# Redesigning a nanobody against a Cro/CI family regulator

A methionine on one of the target's helices sits at the centre of this site, and all three binding loops (CDRs) of the starting nanobody gather around its flexible, hydrophobic side chain. The target is a Cro/CI family transcriptional regulator from Burkholderiales. All structures here are models, and the binding outcomes are predicted from them rather than measured.

Target sequence: MKKSEAINILGGNISAAAKAIGVSYQAVAKWPDPLSPRIVDRVIAAQARMMRSSRRKPTLKEPTHA

Starting nanobody: EVQLVESGGGLVQAGGSLRLSCAASGFTISSHIMGWYRQAPGKQRVVVASIILGVYTEYSNSVKGRFTISRDNAKNTVYLQMNSLKPEDTAVYYCAKEIYYYRDGRVVRDTYWGQGTQVTVSS

Predicted starting complex, target first:
Amino acid sequence: MKKSEAINILGGNISAAAKAIGVSYQAVAKWPDPLSPRIVDRVIAAQARMMRSSRRKPTLKEPTHA
Amino acid sequence: EVQLVESGGGLVQAGGSLRLSCAASGFTISSHIMGWYRQAPGKQRVVVASIILGVYTEYSNSVKGRFTISRDNAKNTVYLQMNSLKPEDTAVYYCAKEIYYYRDGRVVRDTYWGQGTQVTVSS
């Protein structure tokens, strides 16, 4: 996984990615490219946490492109 | 342009199997959370399975052990294998592309939906 792809997934900037992972801005800024397997696992875990915390509502937001 | 096209729905007897497909275009499925949702008549749309960044899978309790979400990155396609189908699985099944991120200390969710495919399970 490229560093730029992970940052985009986590909100599109280093500050948003840092908040999603629960690390400092500087920690994300120092990420290797490509990402280490450990950092990839943290990206996956962050997405899973955010998915669970938004609760599984029966009706989700309508399509944003309509 | 993001497009999600579901297929593979139909009529099947209880205990039967179906495989749903979701062909995606305009993005790479392994860069997102992909999900299958279902909506029964008069009910709310609910998640049944998710695949997170092409790797980690989660299921609702009602489908664990019976349904399997998978993907083919070369075809940019997500699948739902549905086994041991029950009449209560009757619904329109939707493929979804999802992104979750923080904004102002809150989780924001953006979702794109396919048009859906009908699954009908008769007893």

That methionine is target M51. Numbering runs sequentially along each chain rather than following an antibody scheme. Each trial is made from, and compared with, the best design so far, which I call the template.

## Trial 1: I52V

Binder I52, in CDR2, lies against target I44, A48 and M51. Predicted binding with I52V improves, and this variant becomes the template.

V52 keeps only the M51 contact, but binder Y56 now meets target A48 and hydrogen bonds to target R52, which binder E58 also leans against. Removing a methylene may let the rest of the loop settle onto the helix.

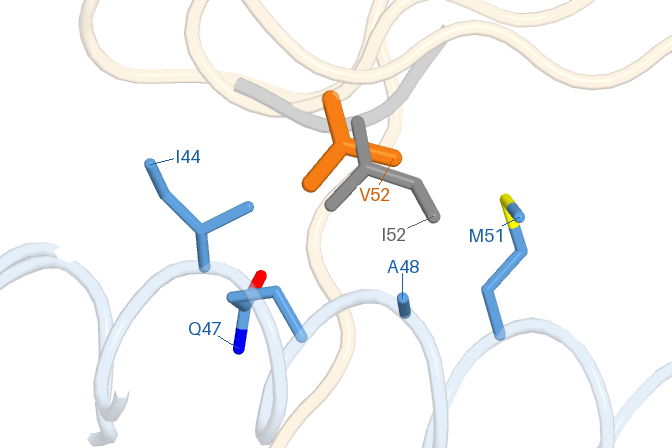
I52V, with the old side chain in gray, the new one in orange, and target I44, Q47, A48 and M51 in blue. The close-ups each come from a single predicted structure, whose polar contacts are dashed; some don't hold up in repeat predictions, and the text doesn't count them.

## Trial 2: Y100L/Y101A/Y102M

In CDR3, Y100 makes a backbone hydrogen bond to target Q47 and covers M50, M51 and S54. Y101 touches target G11, and Y102 touches target K19. With Y100L/Y101A/Y102M applied, binding is expected to be greatly reduced.

The model cannot place this variant reliably. Losing three aromatic rings probably strips away much of the loop's packing surface, though their contributions cannot be separated here.

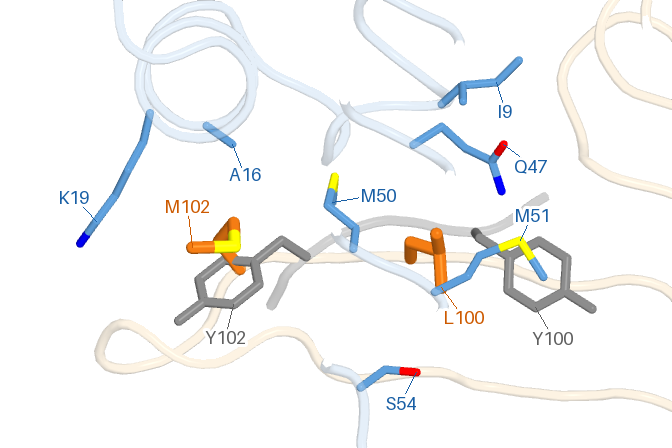
Y100L and Y102M, with target residues including K19, Q47, M50 and M51.

## Trial 3: Y112W

Y112, at the end of CDR3, has no consistent target contact in the template. If Y112W is made, the binder is predicted to bind about equally well, so the template stays.

W112 only grazes target H65, and binder R109 comes near the likewise positive target R55. The larger ring seems to find little to hold.

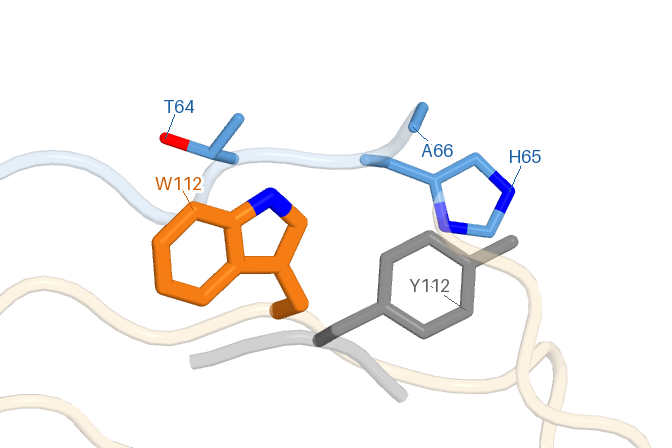
Y112W beside target T64, H65 and A66.

## Trial 4: Y100F

This replacement removes just the hydroxyl from binder Y100, which lies over target M50, M51 and S54. In the computational screen, Y100F is predicted to weaken binding.

No dependable complex emerges. The hydroxyl appears to matter, but the contacts don't show why, since the hydrogen bond to target Q47 is a backbone one.

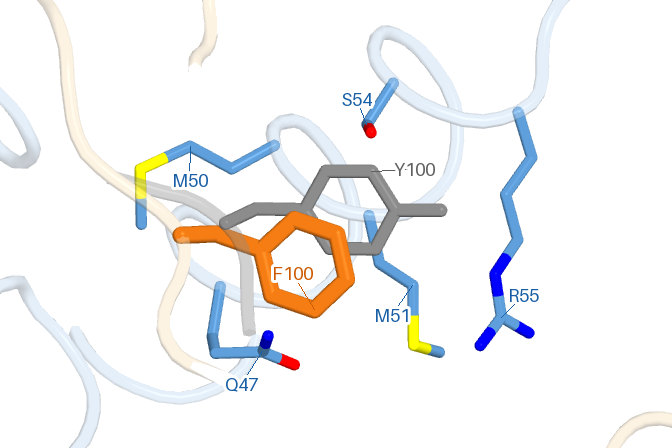
Y100F with target Q47, M50, M51, S54 and R55.

## Trial 5: Y100T

Here a small, polar threonine replaces the binder ring that covers target M50 and M51. Modelled binding with Y100T worsens sharply.

The binder's position becomes uncertain. Threonine has a hydroxyl too, but is probably too short to span the methionines.

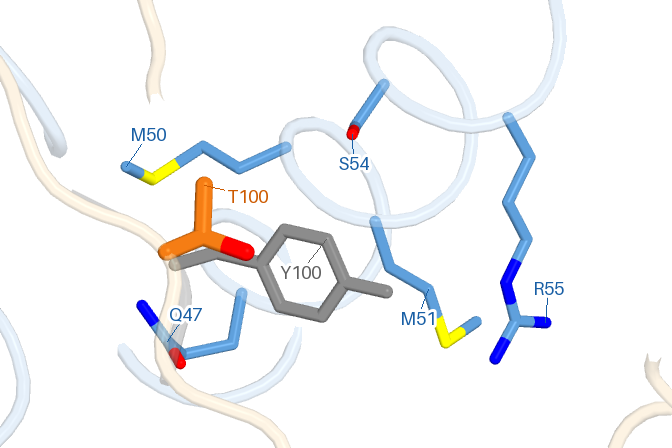
Y100T laid onto the template's pose, with target Q47, M50, M51 and S54.

## Trial 6: Y100V

Valine offers a compact hydrophobic group where binder Y100 meets the same target methionines. With Y100V applied, computed binding is much reduced.

Again there is no trustworthy placement. Hydrophobicity alone seems insufficient: both short, branched side chains fare worse than phenylalanine, suggesting that the ring's reach and flat face count.

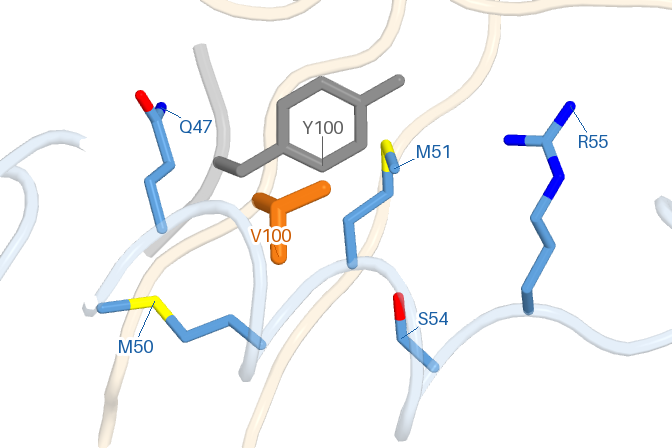
Y100V near target Q47, M50, M51 and S54.

## Trial 7: S31M

S31, in CDR1, hydrogen bonds to target E5. If S31M is made, the binder is expected to bind about as well as before, and the replacement is not kept.

M31 rests against target E5 and I9, while binder R109 approaches the like charge of target R55. The added packing may simply offset the lost hydrogen bond.

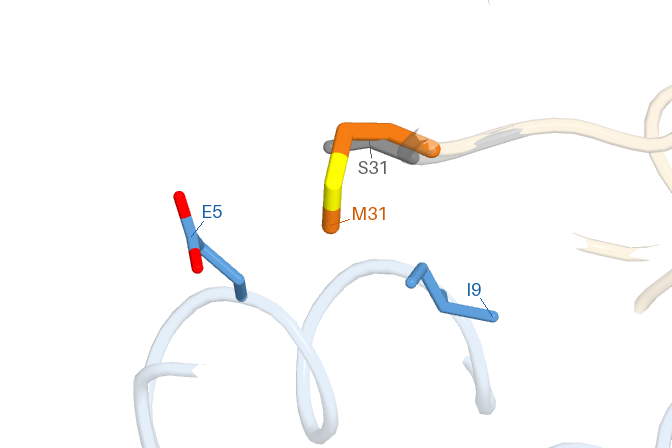
S31M beside target E5 and I9.

## Trial 8: I29F/I33V/V52I

In CDR1, I29 has no regular target partner, while I33 sits against target Q47 and M51. Binder V52, also on M51, returns to its starting isoleucine. In the I29F/I33V/V52I variant, predicted recognition of the target is poorer.

The complex is too uncertain to read. Undoing trial 1 could account for the loss, so the CDR1 replacements cannot be judged individually.

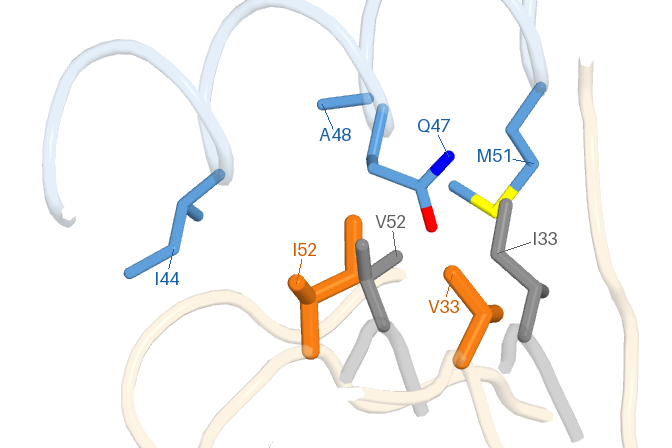
V52I and I33V with target I44, Q47, A48 and M51.

## Trial 9: Y102L/R109S/Y112W

Within CDR3, Y102 touches target K19, R109 skims target S54 and P63, and Y112 has no lasting contact. Y102L/R109S/Y112W is predicted to strengthen binding greatly, and all three replacements join I52V in the template.

L102 tucks against target L10 and A20, and its backbone hydrogen bonds to the backbones of target I9 and G11. Binder Y101 now lies on target N8 and I9, and binder L53 exchanges target I9 for M1. W112 rests on target H65, while S109 only brushes target S54, T59, K61 and E62.

Leucine plausibly lets the loop approach closely enough to pair backbones, and removing R109 may ease repulsion near target R55. Neither is isolated, and Y112W alone made little difference, so the credit belongs to the combination.

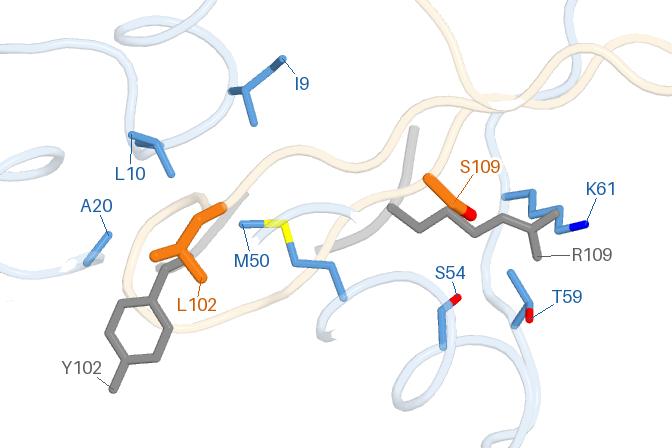
Y102L and R109S with target I9, L10, A20, M50, S54, T59 and K61.

## Trial 10: Y56F/Y101H/V107F

Y56, in CDR2, contacts target I44 and A48 and hydrogen bonds to R52. In CDR3, Y101 lies on target N8 and I9, and V107 on target M50. Predicted binding with Y56F/Y101H/V107F worsens greatly.

The binder shifts. F56 hardly reaches target R52, H101 retains only I9, and F107 meets M50 and S53. Phenylalanine cannot make Y56's hydrogen bond, and extra bulk at binder position 107 may displace CDR3, but any of the three could contribute.

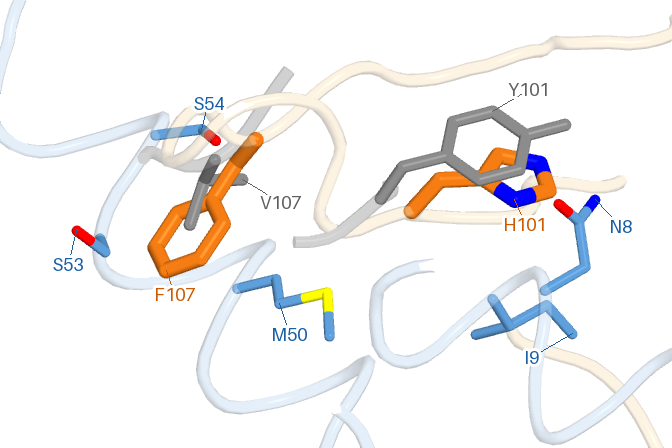
Y101H and V107F with target N8, I9, M50, S53 and S54.

## Trial 11: L53V/E58Y/R103Q

In CDR2, L53 nestles against target M1, V43 and I44, and E58 forms a salt bridge with target R52. In CDR3, R103 hydrogen bonds to the backbone and side chain of target N8. With L53V/E58Y/R103Q applied, binding is expected to fall steeply.

In the shifted complex, V53 keeps only target I44, and Q103 has no stable partner. Y58 lies against target R52 and hydrogen bonds to it, while binder Y56 loses its own bond there. The new contacts apparently cannot make up for the lost charge pairing, packing and hydrogen bonds.

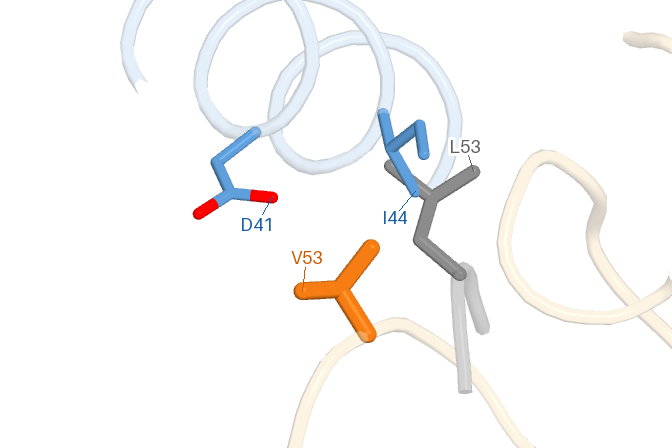
L53V near target D41 and I44, with the old binder laid onto the new pose.

## Trial 12: Y100F/T111D/W112Y

Binder Y100 covers the target methionines, T111 lightly touches target K61 and T64, and W112 rests on target H65. If Y100F/T111D/W112Y is made, the binder is predicted to bind far worse.

The model finds no convincing arrangement. Y100F is a likely contributor, having hurt on its own earlier, but the roles of the other two are unresolved.

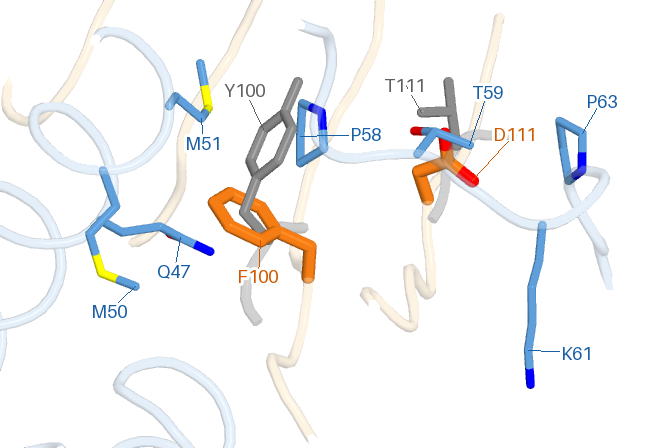
Y100F and T111D with target residues including Q47, M50, M51, T59 and K61.

## Trial 13: I99T/R103S/W112Y

These CDR3 replacements affect I99 on target I9, R103 on target N8, and W112 on target H65. In the I99T/R103S/W112Y variant, modelled recognition is much poorer.

No contacts can be assigned with confidence. Changing both I99 and R103 may loosen the hold on target N8 and I9, although this trial cannot apportion the loss.

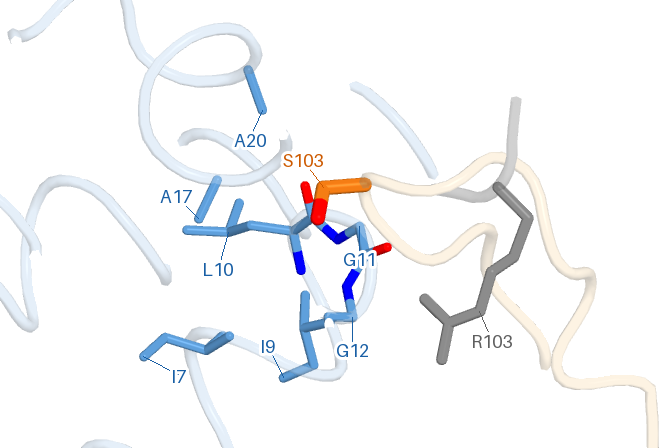
R103S in the variant laid onto the template's pose, with target residues including I9, L10, G11 and G12.

## Trial 14: Y100N

Asparagine puts a short amide where binder Y100 spans target M50, M51 and S54. In the screen, Y100N is predicted to weaken binding severely.

The binder has no well-defined position. As with threonine, hydrogen bonding ability seems a poor substitute for an aromatic face against methionine.

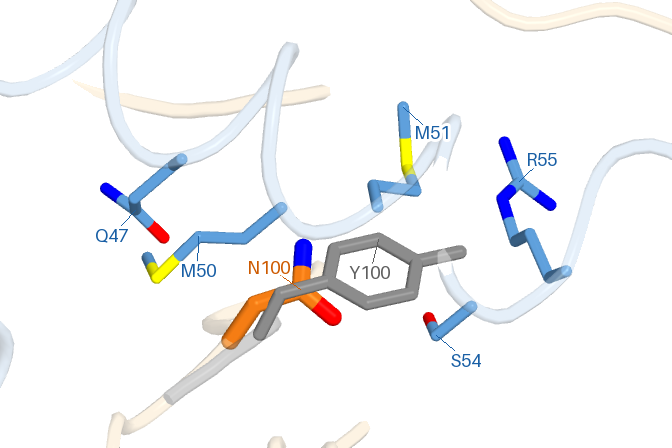
Y100N with target Q47, M50, M51 and S54.

## Trial 15: Y101L

Binder Y101 lies against target N8 and I9, and leucine would keep hydrophobic character there without the ring. Computed binding with Y101L worsens greatly.

The resulting placement is unreliable. Tyrosine may suit this mixed polar and hydrophobic patch, or help shape CDR3, in a way leucine cannot.

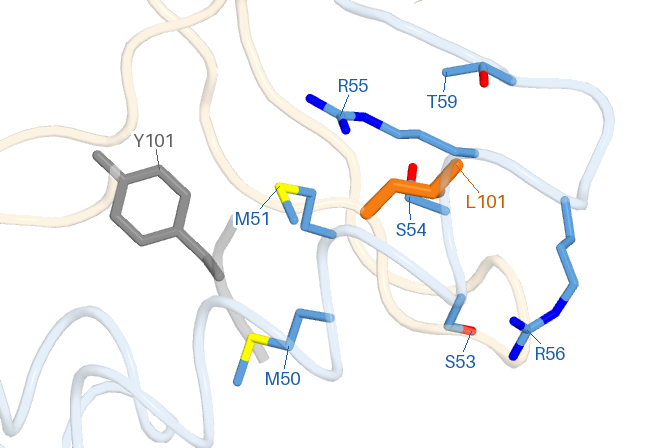
Y101L laid onto the template's pose, with target residues including M50, M51, S54 and R55.

## Trial 16: R103S

This time binder R103, the hydrogen bonding partner of target N8, is shortened on its own. With R103S applied, predicted binding is far weaker.

No credible complex results. Serine probably cannot reach N8, and this replacement alone could explain the loss in trial 13.

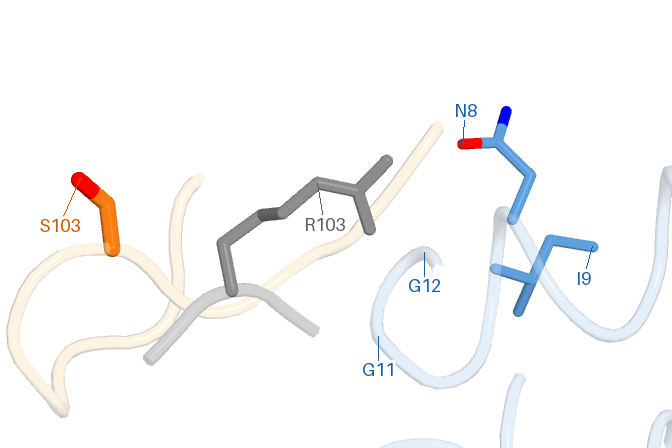
R103S laid onto the template's pose, with target N8, I9, G11 and G12.

## Trial 17: R103K

Lysine keeps the positive charge and much of the length with which binder R103 reaches target N8. If R103K is made, the binder is expected to bind worse.

K103 makes no persistent contact. Elsewhere, binder V52 moves from target M51 to A48, L53 trades target M1 and V43 for D41, and Y100 gains packing against target Q47. Charge alone appears insufficient, perhaps because arginine's branched guanidinium can engage N8's backbone and side chain together.

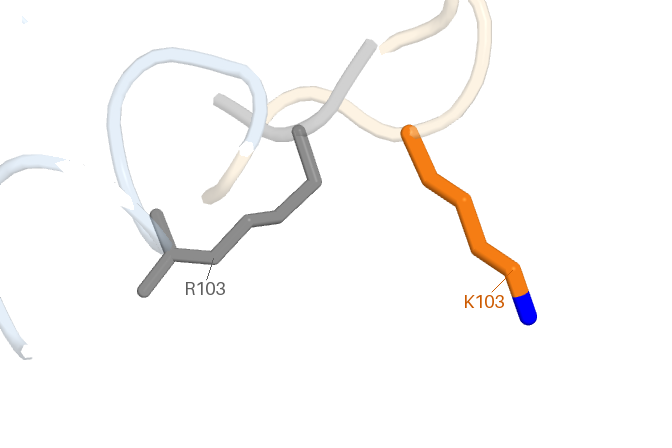
R103K with the old binder laid onto the new pose and no target residue near enough to draw.

## Trial 18: R103H

Histidine offers a shorter side chain with ring nitrogens in place of binder R103's link to target N8. In the R103H variant, predicted recognition is poorer.

H103 also fails to engage the target steadily, and the other contacts rearrange as they do with lysine. This supports a need for arginine's geometry, though the contacts don't explain why serine costs more than either.

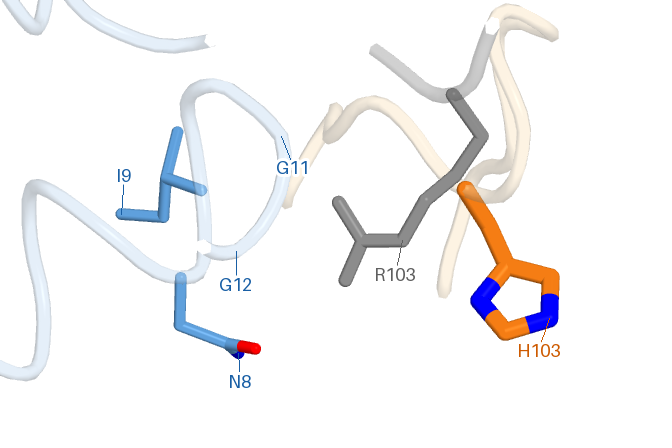
R103H with target N8, I9, G11 and G12.

## Trial 19: V52F

Binder V52 touches target M51, and this replacement puts an aromatic ring there. The computation predicts that V52F weakens binding greatly.

F52 reaches both target A48 and M51, but its neighbours move: binder L53 leaves target M1 and V43 for D41 and A45, and binder V55 loses target I44. With valine favored over both isoleucine and phenylalanine, extra bulk here probably disturbs the seating of CDR2.

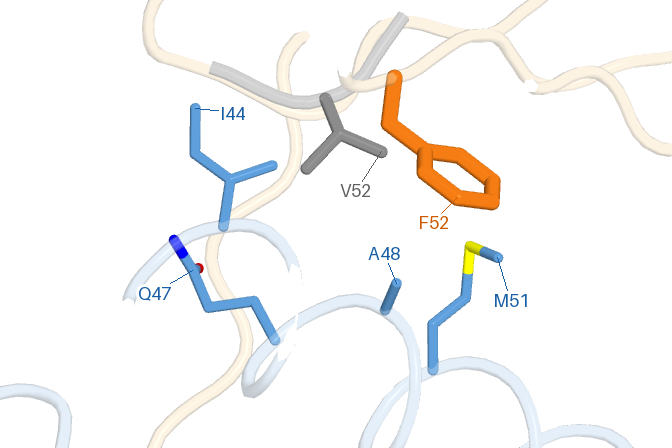
V52F with target I44, Q47, A48 and M51.

## What this target wants from a binder

The best design is the one from trial 9, carrying I52V/Y102L/R109S/Y112W. It is predicted to bind far better than the start, with moderate confidence in the modelled interface.

Final sequence: EVQLVESGGGLVQAGGSLRLSCAASGFTISSHIMGWYRQAPGKQRVVVASIVLGVYTEYSNSVKGRFTISRDNAKNTVYLQMNSLKPEDTAVYYCAKEIYYLRDGRVVSDTWWGQGTQVTVSS

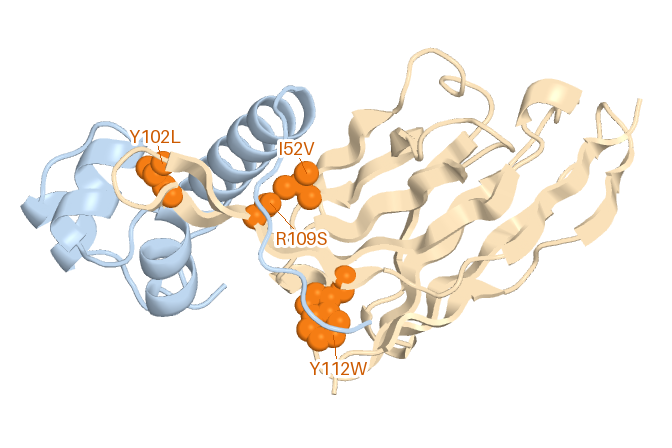
The whole final complex, with the target in pale blue, the binder in pale orange, and side chains that differ from the start as orange spheres.

On the target helix around M50 and M51, the predictions favor tyrosine at binder position 100 and a compact valine at 52. Around them, binder I33, L53, V55 and V107 supply hydrophobic packing. Binder Y56 and E58 offer a hydroxyl and a negative charge to target R52, while binder Y37, S50 and E98 give target R55 similar partners. None of these supporting positions was changed alone, so their individual importance is less certain.

At the target patch from N8 to G11, the predictions favor tyrosine at binder position 101 and arginine at 103. Leucine between them packs against target L10 and A20 while pairing backbones with the target, though its benefit is seen only together with binder S109 and W112.

The models argue against replacing binder Y100, putting leucine at 101, enlarging 52, or treating lysine or histidine as equivalent to R103. Larger side chains at the edges, as in S31M or Y112W alone, bring little predicted gain. The favored side chains seem to be those that let their whole loop sit well, even when they touch less of the target themselves.